The starting design was an 80-residue minibinder with two helices, modelled against the ATP synthase epsilon chain. Both helices lay across the target's strands, with hydrophobic side chains in the middle of the interface and charged ones toward its edges. All structures and binding effects described here came from computation, and none was measured.

Target sequence: MKRAMAKSFKLEVITPERLFYEGEVEMVIVRTKLGYEGFMADHAWAVKLLDTGILRIKEAGAKDFKIASITGGFIDVADMVVVFTDAAEWPEEIDVERQKRKIKEAEERIKRAKQGTSELQLAQISLNKALNRMKVRSYYENRK

Starting binder sequence: MRRRGGTRRERRRLRRLRRLKRQILEVIARYFAVKAAIRELEARGLGDSEEAKRLRAELDELEEKFSELAALRVAVHAEE

The predicted pose of the binder on its target:
Amino acid sequence: MKRAMAKSFKLEVITPERLFYEGEVEMVIVRTKLGYEGFMADHAWAVKLLDTGILRIKEAGAKDFKIASITGGFIDVADMVVVFTDAAEWPEEIDVERQKRKIKEAEERIKRAKQGTSELQLAQISLNKALNRMKVRSYYENRK
Amino acid sequence: MRRRGGTRRERRRLRRLRRLKRQILEVIARYFAVKAAIRELEARGLGDSEEAKRLRAELDELEEKFSELAALRVAVHAEE
Repeated sequence: MKRAMAKSFKLEVITPERLFYEGEVEMVIVRTKLGYEGFMADHAWAVKLLDTGILRIKEAGAKDFKIASITGGFIDVADMVVVFTDAAEWPEEIDVERQKRKIKEAEERIKRAKQGTSELQLAQISLNKALNRMKVRSYYENRK
Repeated sequence: MRRRGGTRRERRRLRRLRRLKRQILEVIARYFAVKAAIRELEARGLGDSEEAKRLRAELDELEEKFSELAALRVAVHAEE
């Protein structure tokens, strides 16, 4: 039983600005409203909303997963799989100092925001995005 | 392999799937456009404006429409 014999499928990951990824993969893992879910070649057709989370990709024949940060969106599972996301970044693209500043700024906004306002929700979303990026970057740094 | 009036039914099914795919893509495109508009308003300090609130309500509507179209696409695909 060798993983090199596992079926593959085409995956695209698209943002409004670019085609972030295209390739043949054995598995993609994304965060849906129900938690992290994996999709493989024999999956049923589905379309699901995504939360901010870590995108994990197992390329055909690969031993390890590639990881990236994605900020919500949609996954369309059919003959091929397409992930549509508002933003996507590889670990190498994540500027740690920028994310630290965004975390501090979001925390200050949360402290000042009134309950039940759009400002509180936006600050919490910003914090979550920056924390997710830091987590992805941390995984990359630990590989070194 | 059996072939009957399936050519007409199959063409109709395929037209429905293509229409649904187009509708889903339109909803996705609008969703991201609305999110971009909200980001622009937030950058101008207008994140609590009535316009921003209306746009956020539109996002909720688009998510619901997306779910409806997605379910219909799955159902049409499963037709024999």

On the binder's first helix, Leu25, Ile28, Tyr31 and Phe32 covered a patch formed by target Phe74 and Phe84. Further along, Lys35 and Arg39 met target Asp86, the arginine through a salt bridge, and Glu42 reached target Leu122. On the second helix, Glu63, Phe66 and Ala70 lay over target Leu49, Val47 and Phe74, while Arg73 paired with target Asp76 and His77 rested against target Trp45. Each variant was compared with the parent, meaning the best design up to that point.

The first variant, p.Phe66Ala, was predicted to boost binding greatly. The phenylalanine, on the second helix, had pressed against target Val47 and Phe74, whereas the alanine only grazed Phe74. Elsewhere, binder Val74 gained contact with target Trp45, and binder Phe32 lost contact with target Pro16. A large ring can prop two surfaces apart, so its removal may have let the helix settle more comfortably. This variant became the parent.

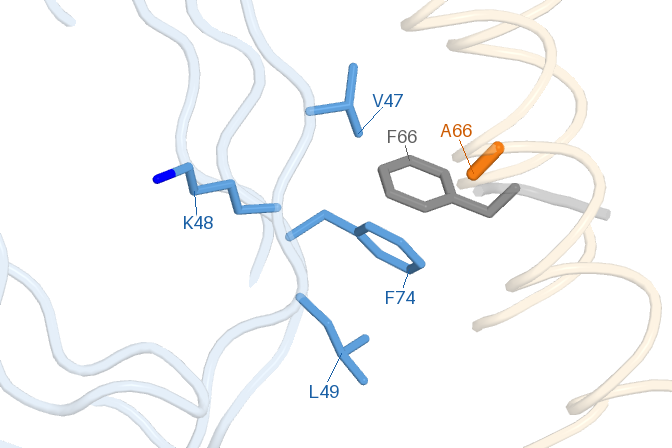
Close-up of p.Phe66Ala near target Val47, Leu49 and Phe74, with the old side chain in gray, the new one in orange and target residues in blue. The close-ups each come from a single predicted structure, whose polar contacts are dashed; some don't hold up in repeat predictions, and the text doesn't count them.

For p.Lys35Glu/p.Glu63Gln/p.Arg73Lys, the predicted effect was strongly negative. In the parent, binder Lys35 formed a salt bridge with target Asp86, Glu63 lay against target Leu49, and Arg73 both leaned on target Trp45 and paired with target Asp76. The variant could not be placed reliably, so its contacts were unknown. Glutamate would plausibly repel Asp86, and lysine lacks arginine's flat guanidinium group, but no single mutation could be blamed.

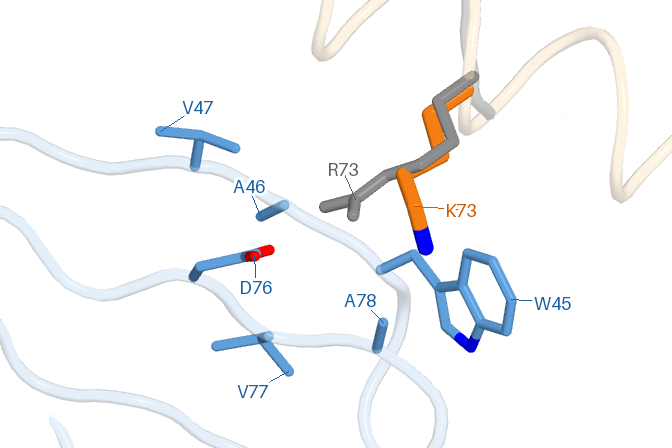
The p.Arg73Lys site near target Trp45 and Asp76, with the variant laid onto the earlier design's pose.

The combination p.Tyr31Gln/p.Arg39Val/p.Ala70Val ranked far worse than the parent. Binder Tyr31 had covered target Leu49 and Phe74, Arg39 had paired with target Asp86, and Ala70 had sat against target Val47. Again no dependable binding arrangement emerged. The mutations removed an aromatic ring, removed a positive charge and added bulk at a close contact, any of which might have contributed.

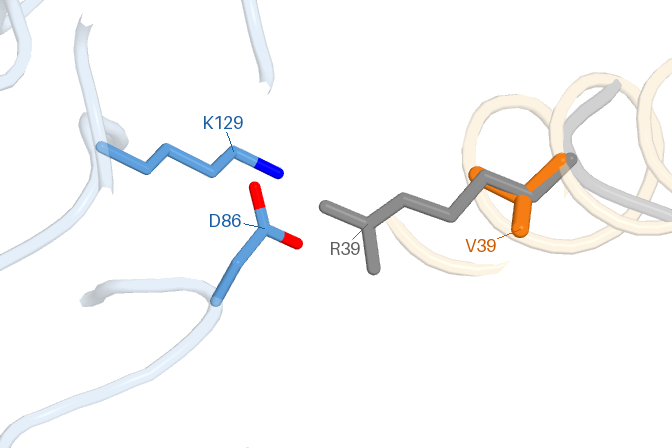
The p.Arg39Val site near target Asp86 and Lys129, with the variant superimposed on the earlier design's pose.

On its own, p.Ser67Ile was expected to reduce affinity. Neither serine nor isoleucine made a lasting contact with the target from this position on the second helix. However, a hydrogen bond from Asp48, in the binder's loop, to the backbone of target Ser118 disappeared. The local contacts did not explain that distant loss.

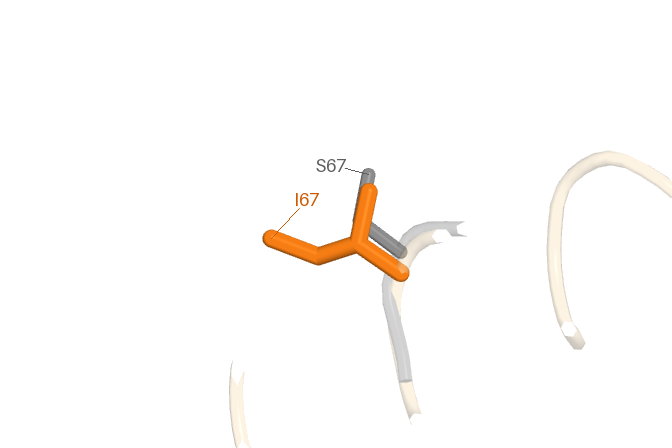
Close-up of p.Ser67Ile, with no target residue near enough to be drawn.

With p.Leu17Ile, predicted binding was essentially unchanged. The leucine, on the first helix, had only brushed target Trp45, and the isoleucine made fuller contact with it. A closer contact thus did not necessarily make a better design, and Leu17 was kept.

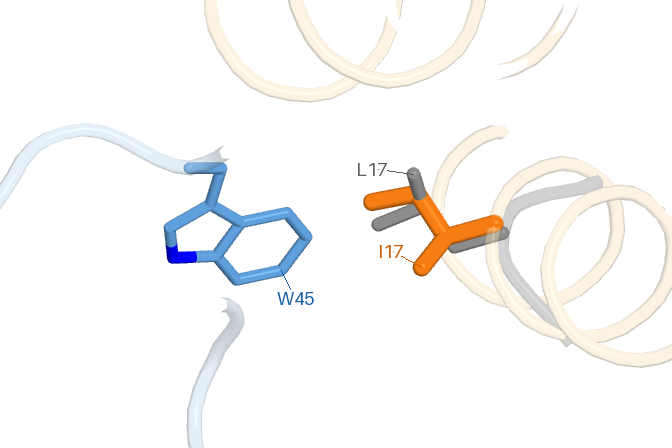
Close-up of p.Leu17Ile beside target Trp45.

The variant p.Lys21Arg/p.Phe32Ile/p.Val74Ile was a much poorer predicted binder. At binder position 21, arginine kept the lysine's glancing contacts with target Asp76 and Met80 and added one with Val82. Ile32 still met target Phe84, Thr85 and Asp86, but traded Gly73 for Pro16. Binder Ile74 touched target Trp45 more lightly than the valine had, and the loop's hydrogen bond to target Ser118 was lost. The branched isoleucines may have fitted poorly, although this variant could not separate their effects.

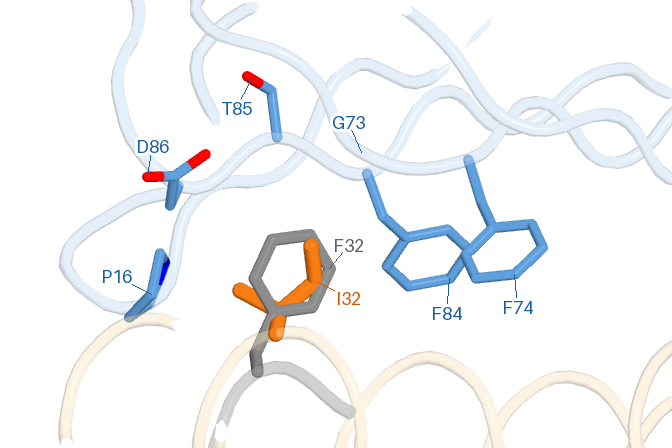
Close-up of p.Phe32Ile among target Pro16, Gly73, Phe84, Thr85 and Asp86.

Next, p.Leu17Gln/p.Arg39Tyr/p.Val74Tyr was predicted to diminish binding sharply. Binder Leu17 and Val74 had both bordered target Trp45, and Arg39 had paired with target Asp86. The variant's position on the target was too uncertain for new contacts to be read. Tyrosine cannot form the salt bridge at position 39 and might have been too large at position 74.

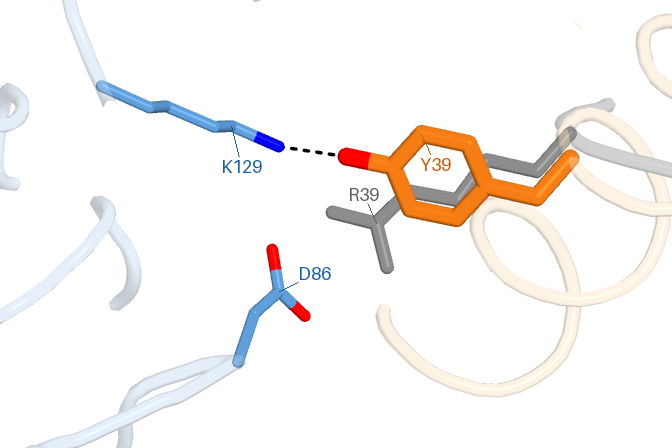
Close-up of p.Arg39Tyr with target Asp86 and Lys129.

A large drop in affinity was expected for p.Ile24Leu/p.Phe32Leu/p.Gly47Ser. Binder Leu24 preserved the isoleucine's contact with target Val47. Leu32 kept only target Asp86, giving up Gly73, Phe84 and Thr85. In the binder's loop, Gly47 had skimmed target Ser118, whereas the serine skimmed Leu122, and neighbouring Asp48 lost its backbone hydrogen bond. Either reduced coverage at position 32 or the loss of glycine's flexibility could have mattered.

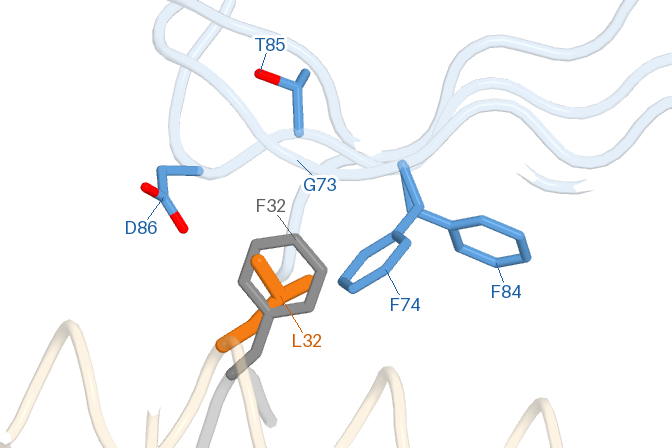
Close-up of p.Phe32Leu near target Gly73, Phe84, Thr85 and Asp86.

The predicted effect of p.Ile24Met/p.Leu25Gln/p.Phe32Met was strongly negative too. Binder Met24 still reached target Val47, but polar Gln25 and flexible Met32 both let go of target Phe84, although Met32 retained Gly73, Thr85 and Asp86. The loop's hydrogen bond to target Ser118 went, as did the contact between binder Arg73 and target Trp45. Leaving the hydrophobic ring of Phe84 less covered was a plausible cause.

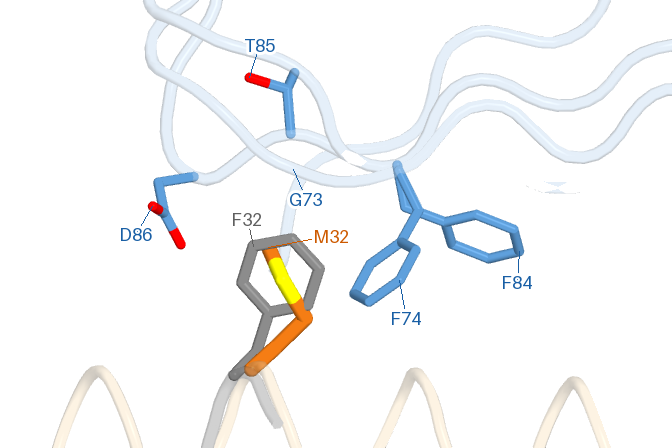
Close-up of p.Phe32Met near target Gly73, Phe84, Thr85 and Asp86.

The single mutation p.Val74Ile ranked worse. Both valine and isoleucine lay against target Trp45 from the second helix, so the contacts offered no explanation. The added methyl group may have been unwelcome in a restricted space, which would be consistent with the earlier variants that enlarged this side chain.

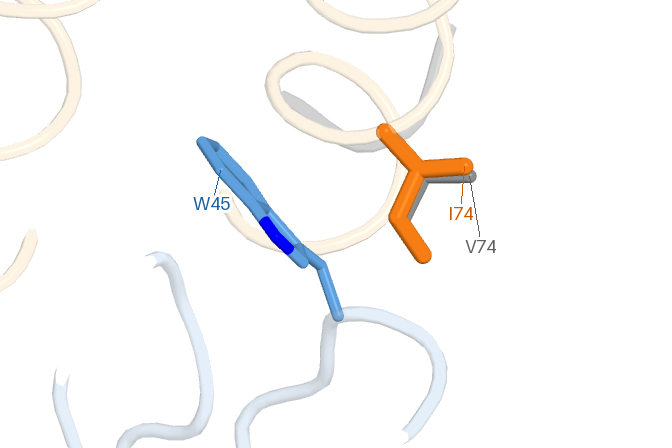
Close-up of p.Val74Ile beside target Trp45.

Binding was predicted to diminish with p.Arg8Pro/p.Ala33Glu/p.Arg39Glu. Binder positions 8 and 33 had no persistent target contact before or after. At position 39, the salt bridge gave way to a negative charge close to target Asp86. Repulsion was the most direct inference, though proline might also have disturbed the first helix. This setback was smaller than those involving valine or tyrosine at position 39, suggesting that those variants suffered from more than the missing salt bridge.

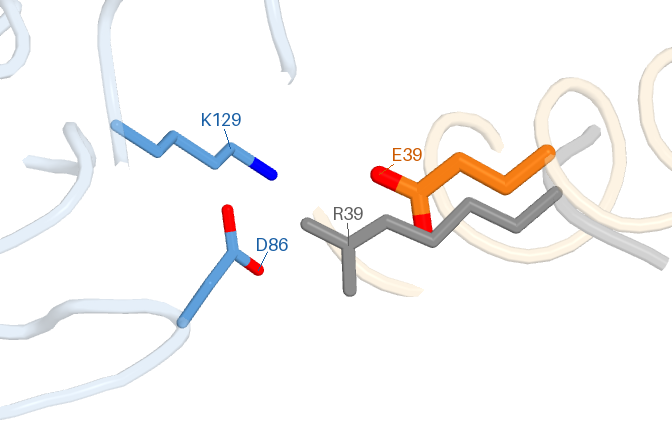
Close-up of p.Arg39Glu with target Asp86 and Lys129.

By itself, p.Ile28Thr made a far poorer predicted binder. The isoleucine had spanned target Phe74 and Phe84 from the first helix. Threonine reached only Phe84, and the loop's hydrogen bond to target Ser118 was lost. Threonine is branched like isoleucine but shorter and polar, so this position appeared to need enough hydrocarbon to cover both rings.

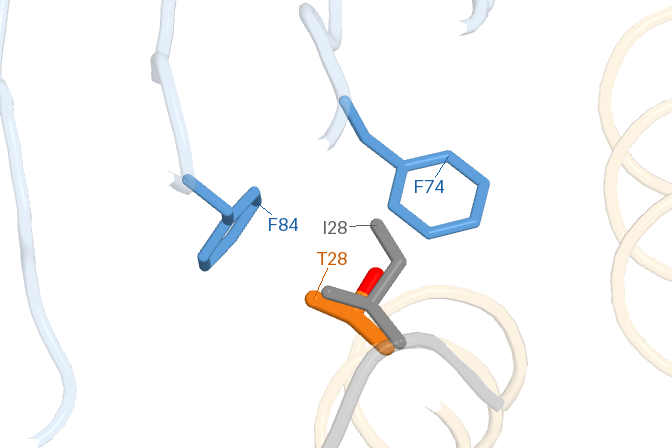
Close-up of p.Ile28Thr with target Phe74 and Phe84.

The variant p.Tyr31Trp/p.Leu72Glu/p.Val74Ala was expected to enhance affinity. Binder Trp31 kept the tyrosine's contacts with target Leu49 and Phe74 and extended to Gly73. Position 72 stayed clear of the target, while binder Ala74 touched target Trp45 more lightly than the valine had. A broad indole ring can lie close over a glycine, and alanine may have eased crowding, but none of these mutations was tested alone. All three were carried into the new parent.

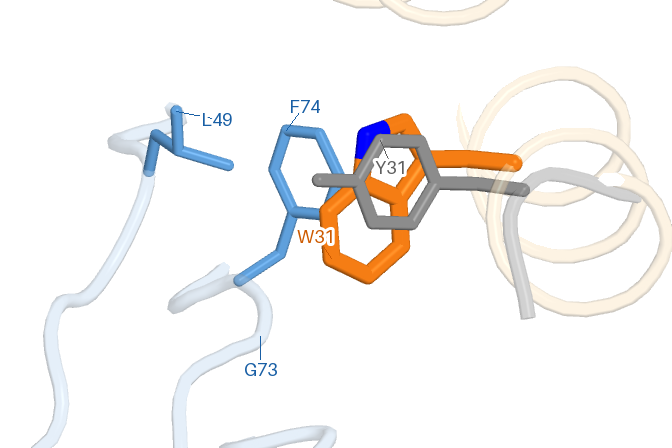
Close-up of p.Tyr31Trp with target Leu49, Gly73 and Phe74.

On this parent, p.His77Leu was predicted to diminish binding severely. Leucine remained against target Trp45, as histidine had been, and binder Arg73 even gained a hydrogen bond to the backbone of target Val77. The contacts therefore did not account for the outcome. Histidine's flat, polar ring may have suited the tryptophan better than an aliphatic side chain did.

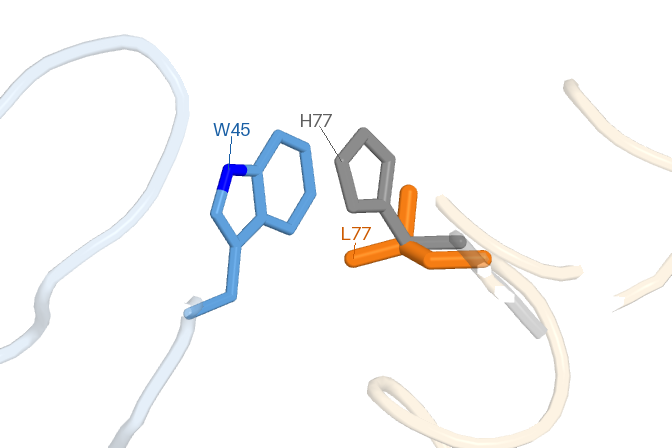
Close-up of p.His77Leu beside target Trp45.

The combination p.Glu42Gln/p.Arg73Tyr/p.Ala74Arg ranked much worse. In the parent, binder Glu42 lay against target Leu122, Arg73 engaged target Trp45 and Asp76, and Ala74 just reached Trp45. No trustworthy placement was found for the variant. Loss of the charge facing Asp76 and added bulk beside Trp45 were both possible causes.

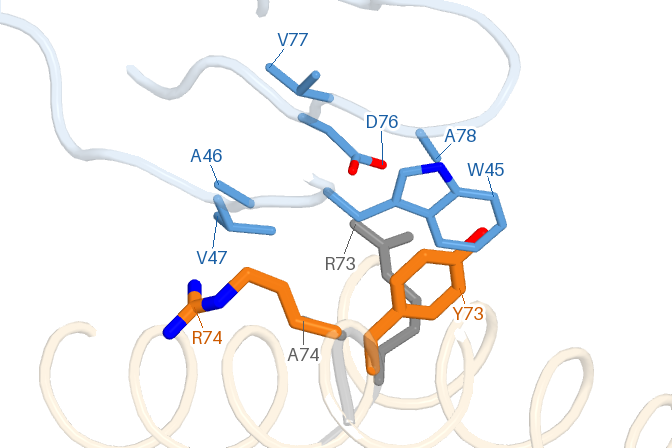
The p.Arg73Tyr/p.Ala74Arg sites near target Trp45, Asp76 and Val77, with the variant laid onto the earlier design's pose.

The predicted effect of p.Glu80Gln was neutral. Neither side chain at the binder's C-terminus engaged the target consistently, so removing this charge apparently mattered little. The parent was retained.

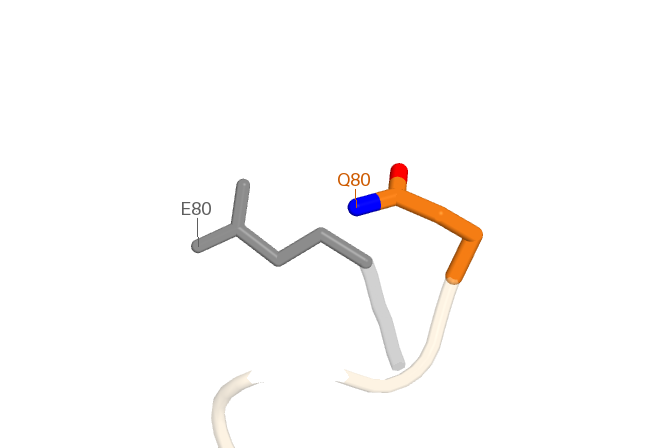
Close-up of p.Glu80Gln, with no target residue close enough to appear.

Tested alone, p.Phe32Ile was expected to reduce affinity. In this parent, the phenylalanine lay across target Phe84, Thr85 and Asp86, while isoleucine kept only Phe84. The salt bridge from binder Lys35 to target Asp86 and the loop's hydrogen bond to target Ser118 were also lost. Together with the leucine and methionine variants, this suggested that hydrophobicity was not enough here and that the ring's size and shape mattered.

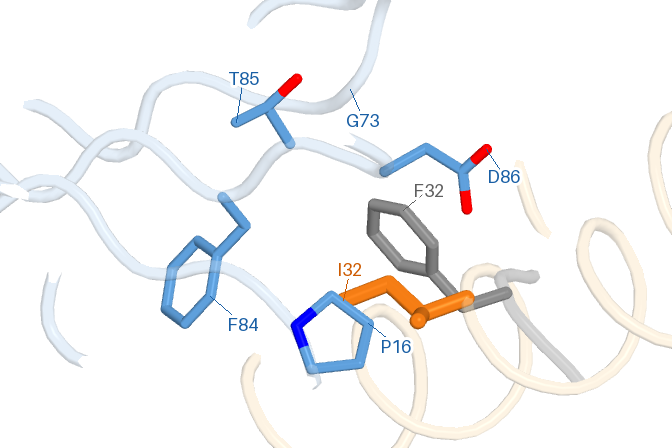
Close-up of p.Phe32Ile near target Phe84, Thr85 and Asp86.

The variant p.Met1Ser/p.Arg44Gln/p.Ser67Ile ranked about level with the parent and was not kept. Binder positions 1 and 44 made no sustained target contact in either form. Unlike the serine, Ile67 brushed target Val47, while binder Ala66 lost its contact with target Phe74. These small shifts may have offset each other or simply been unimportant.

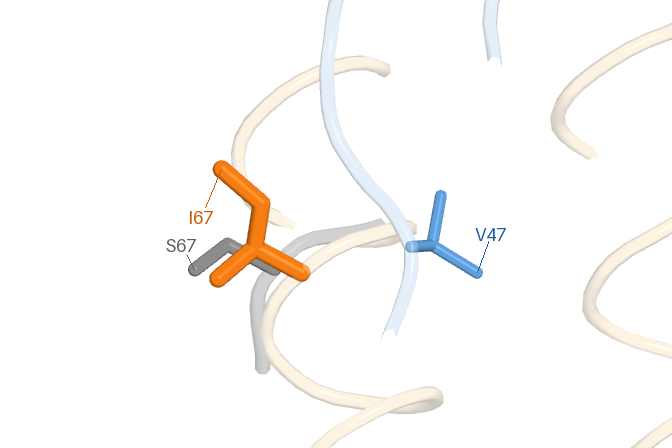
Close-up of p.Ser67Ile, from the combined variant, beside target Val47.

Introduced alone into the same parent, p.Ser67Ile left expected affinity about where it was. Isoleucine again made a light contact with target Val47 that serine had not made, and it was not adopted. The same mutation had ranked worse on the earlier parent, showing that a predicted effect can depend on the surrounding sequence.

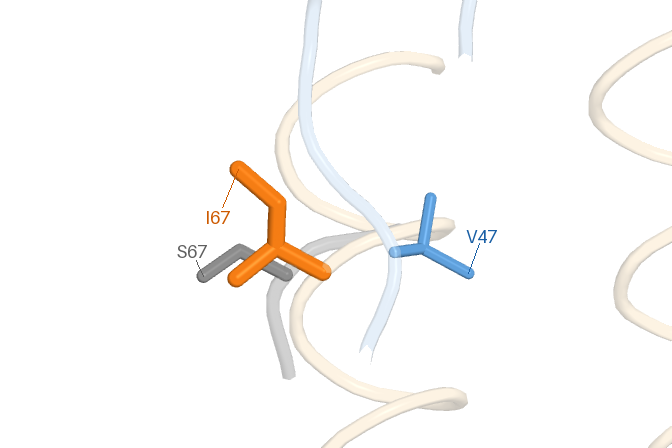
Close-up of p.Ser67Ile as a single mutation beside target Val47.

The best design overall was p.Tyr31Trp/p.Phe66Ala/p.Leu72Glu/p.Val74Ala. It was a far better predicted binder than the starting design, and its interface was modelled with confidence.

Final binder sequence: MRRRGGTRRERRRLRRLRRLKRQILEVIARWFAVKAAIRELEARGLGDSEEAKRLRAELDELEEKASELAAERAAVHAEE

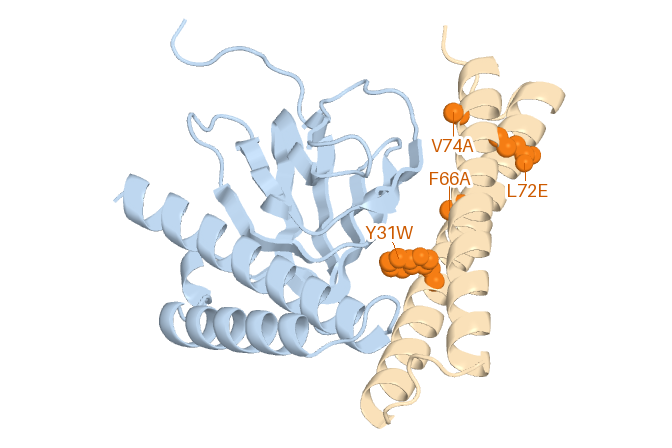
The whole final complex, with the target in pale blue, the binder in pale orange and the side chains that differ from the start as orange spheres.

For this target, the predictions favored broad hydrophobic coverage from the binder's first helix. Ile28 spanned target Phe74 and Phe84, and Phe32 lay over target Phe84, Thr85 and Asp86. Single mutations supported both choices, arguing against a small polar residue at position 28 or an aliphatic one at position 32. Binder Ile24, Leu25 and Trp31 completed the patch, although their individual contributions were not isolated.

On the second helix, the predictions favored small side chains where the surfaces came close, most clearly alanine over phenylalanine at position 66. Binder Ala70 and Ala74 fitted that pattern, and every variant with a residue larger than valine at position 74 ranked worse. Against target Trp45, binder His77 was strongly preferred to leucine.

Around this core, the favored designs kept binder Lys35 and Arg39 facing target Asp86, and Arg73 facing target Asp76. Evidence from combined mutations argued against removing or reversing those charges. The hydrogen bond from binder Asp48 to the backbone of target Ser118 also appeared worth preserving, since it vanished in several poorer predicted binders, though it was never tested directly.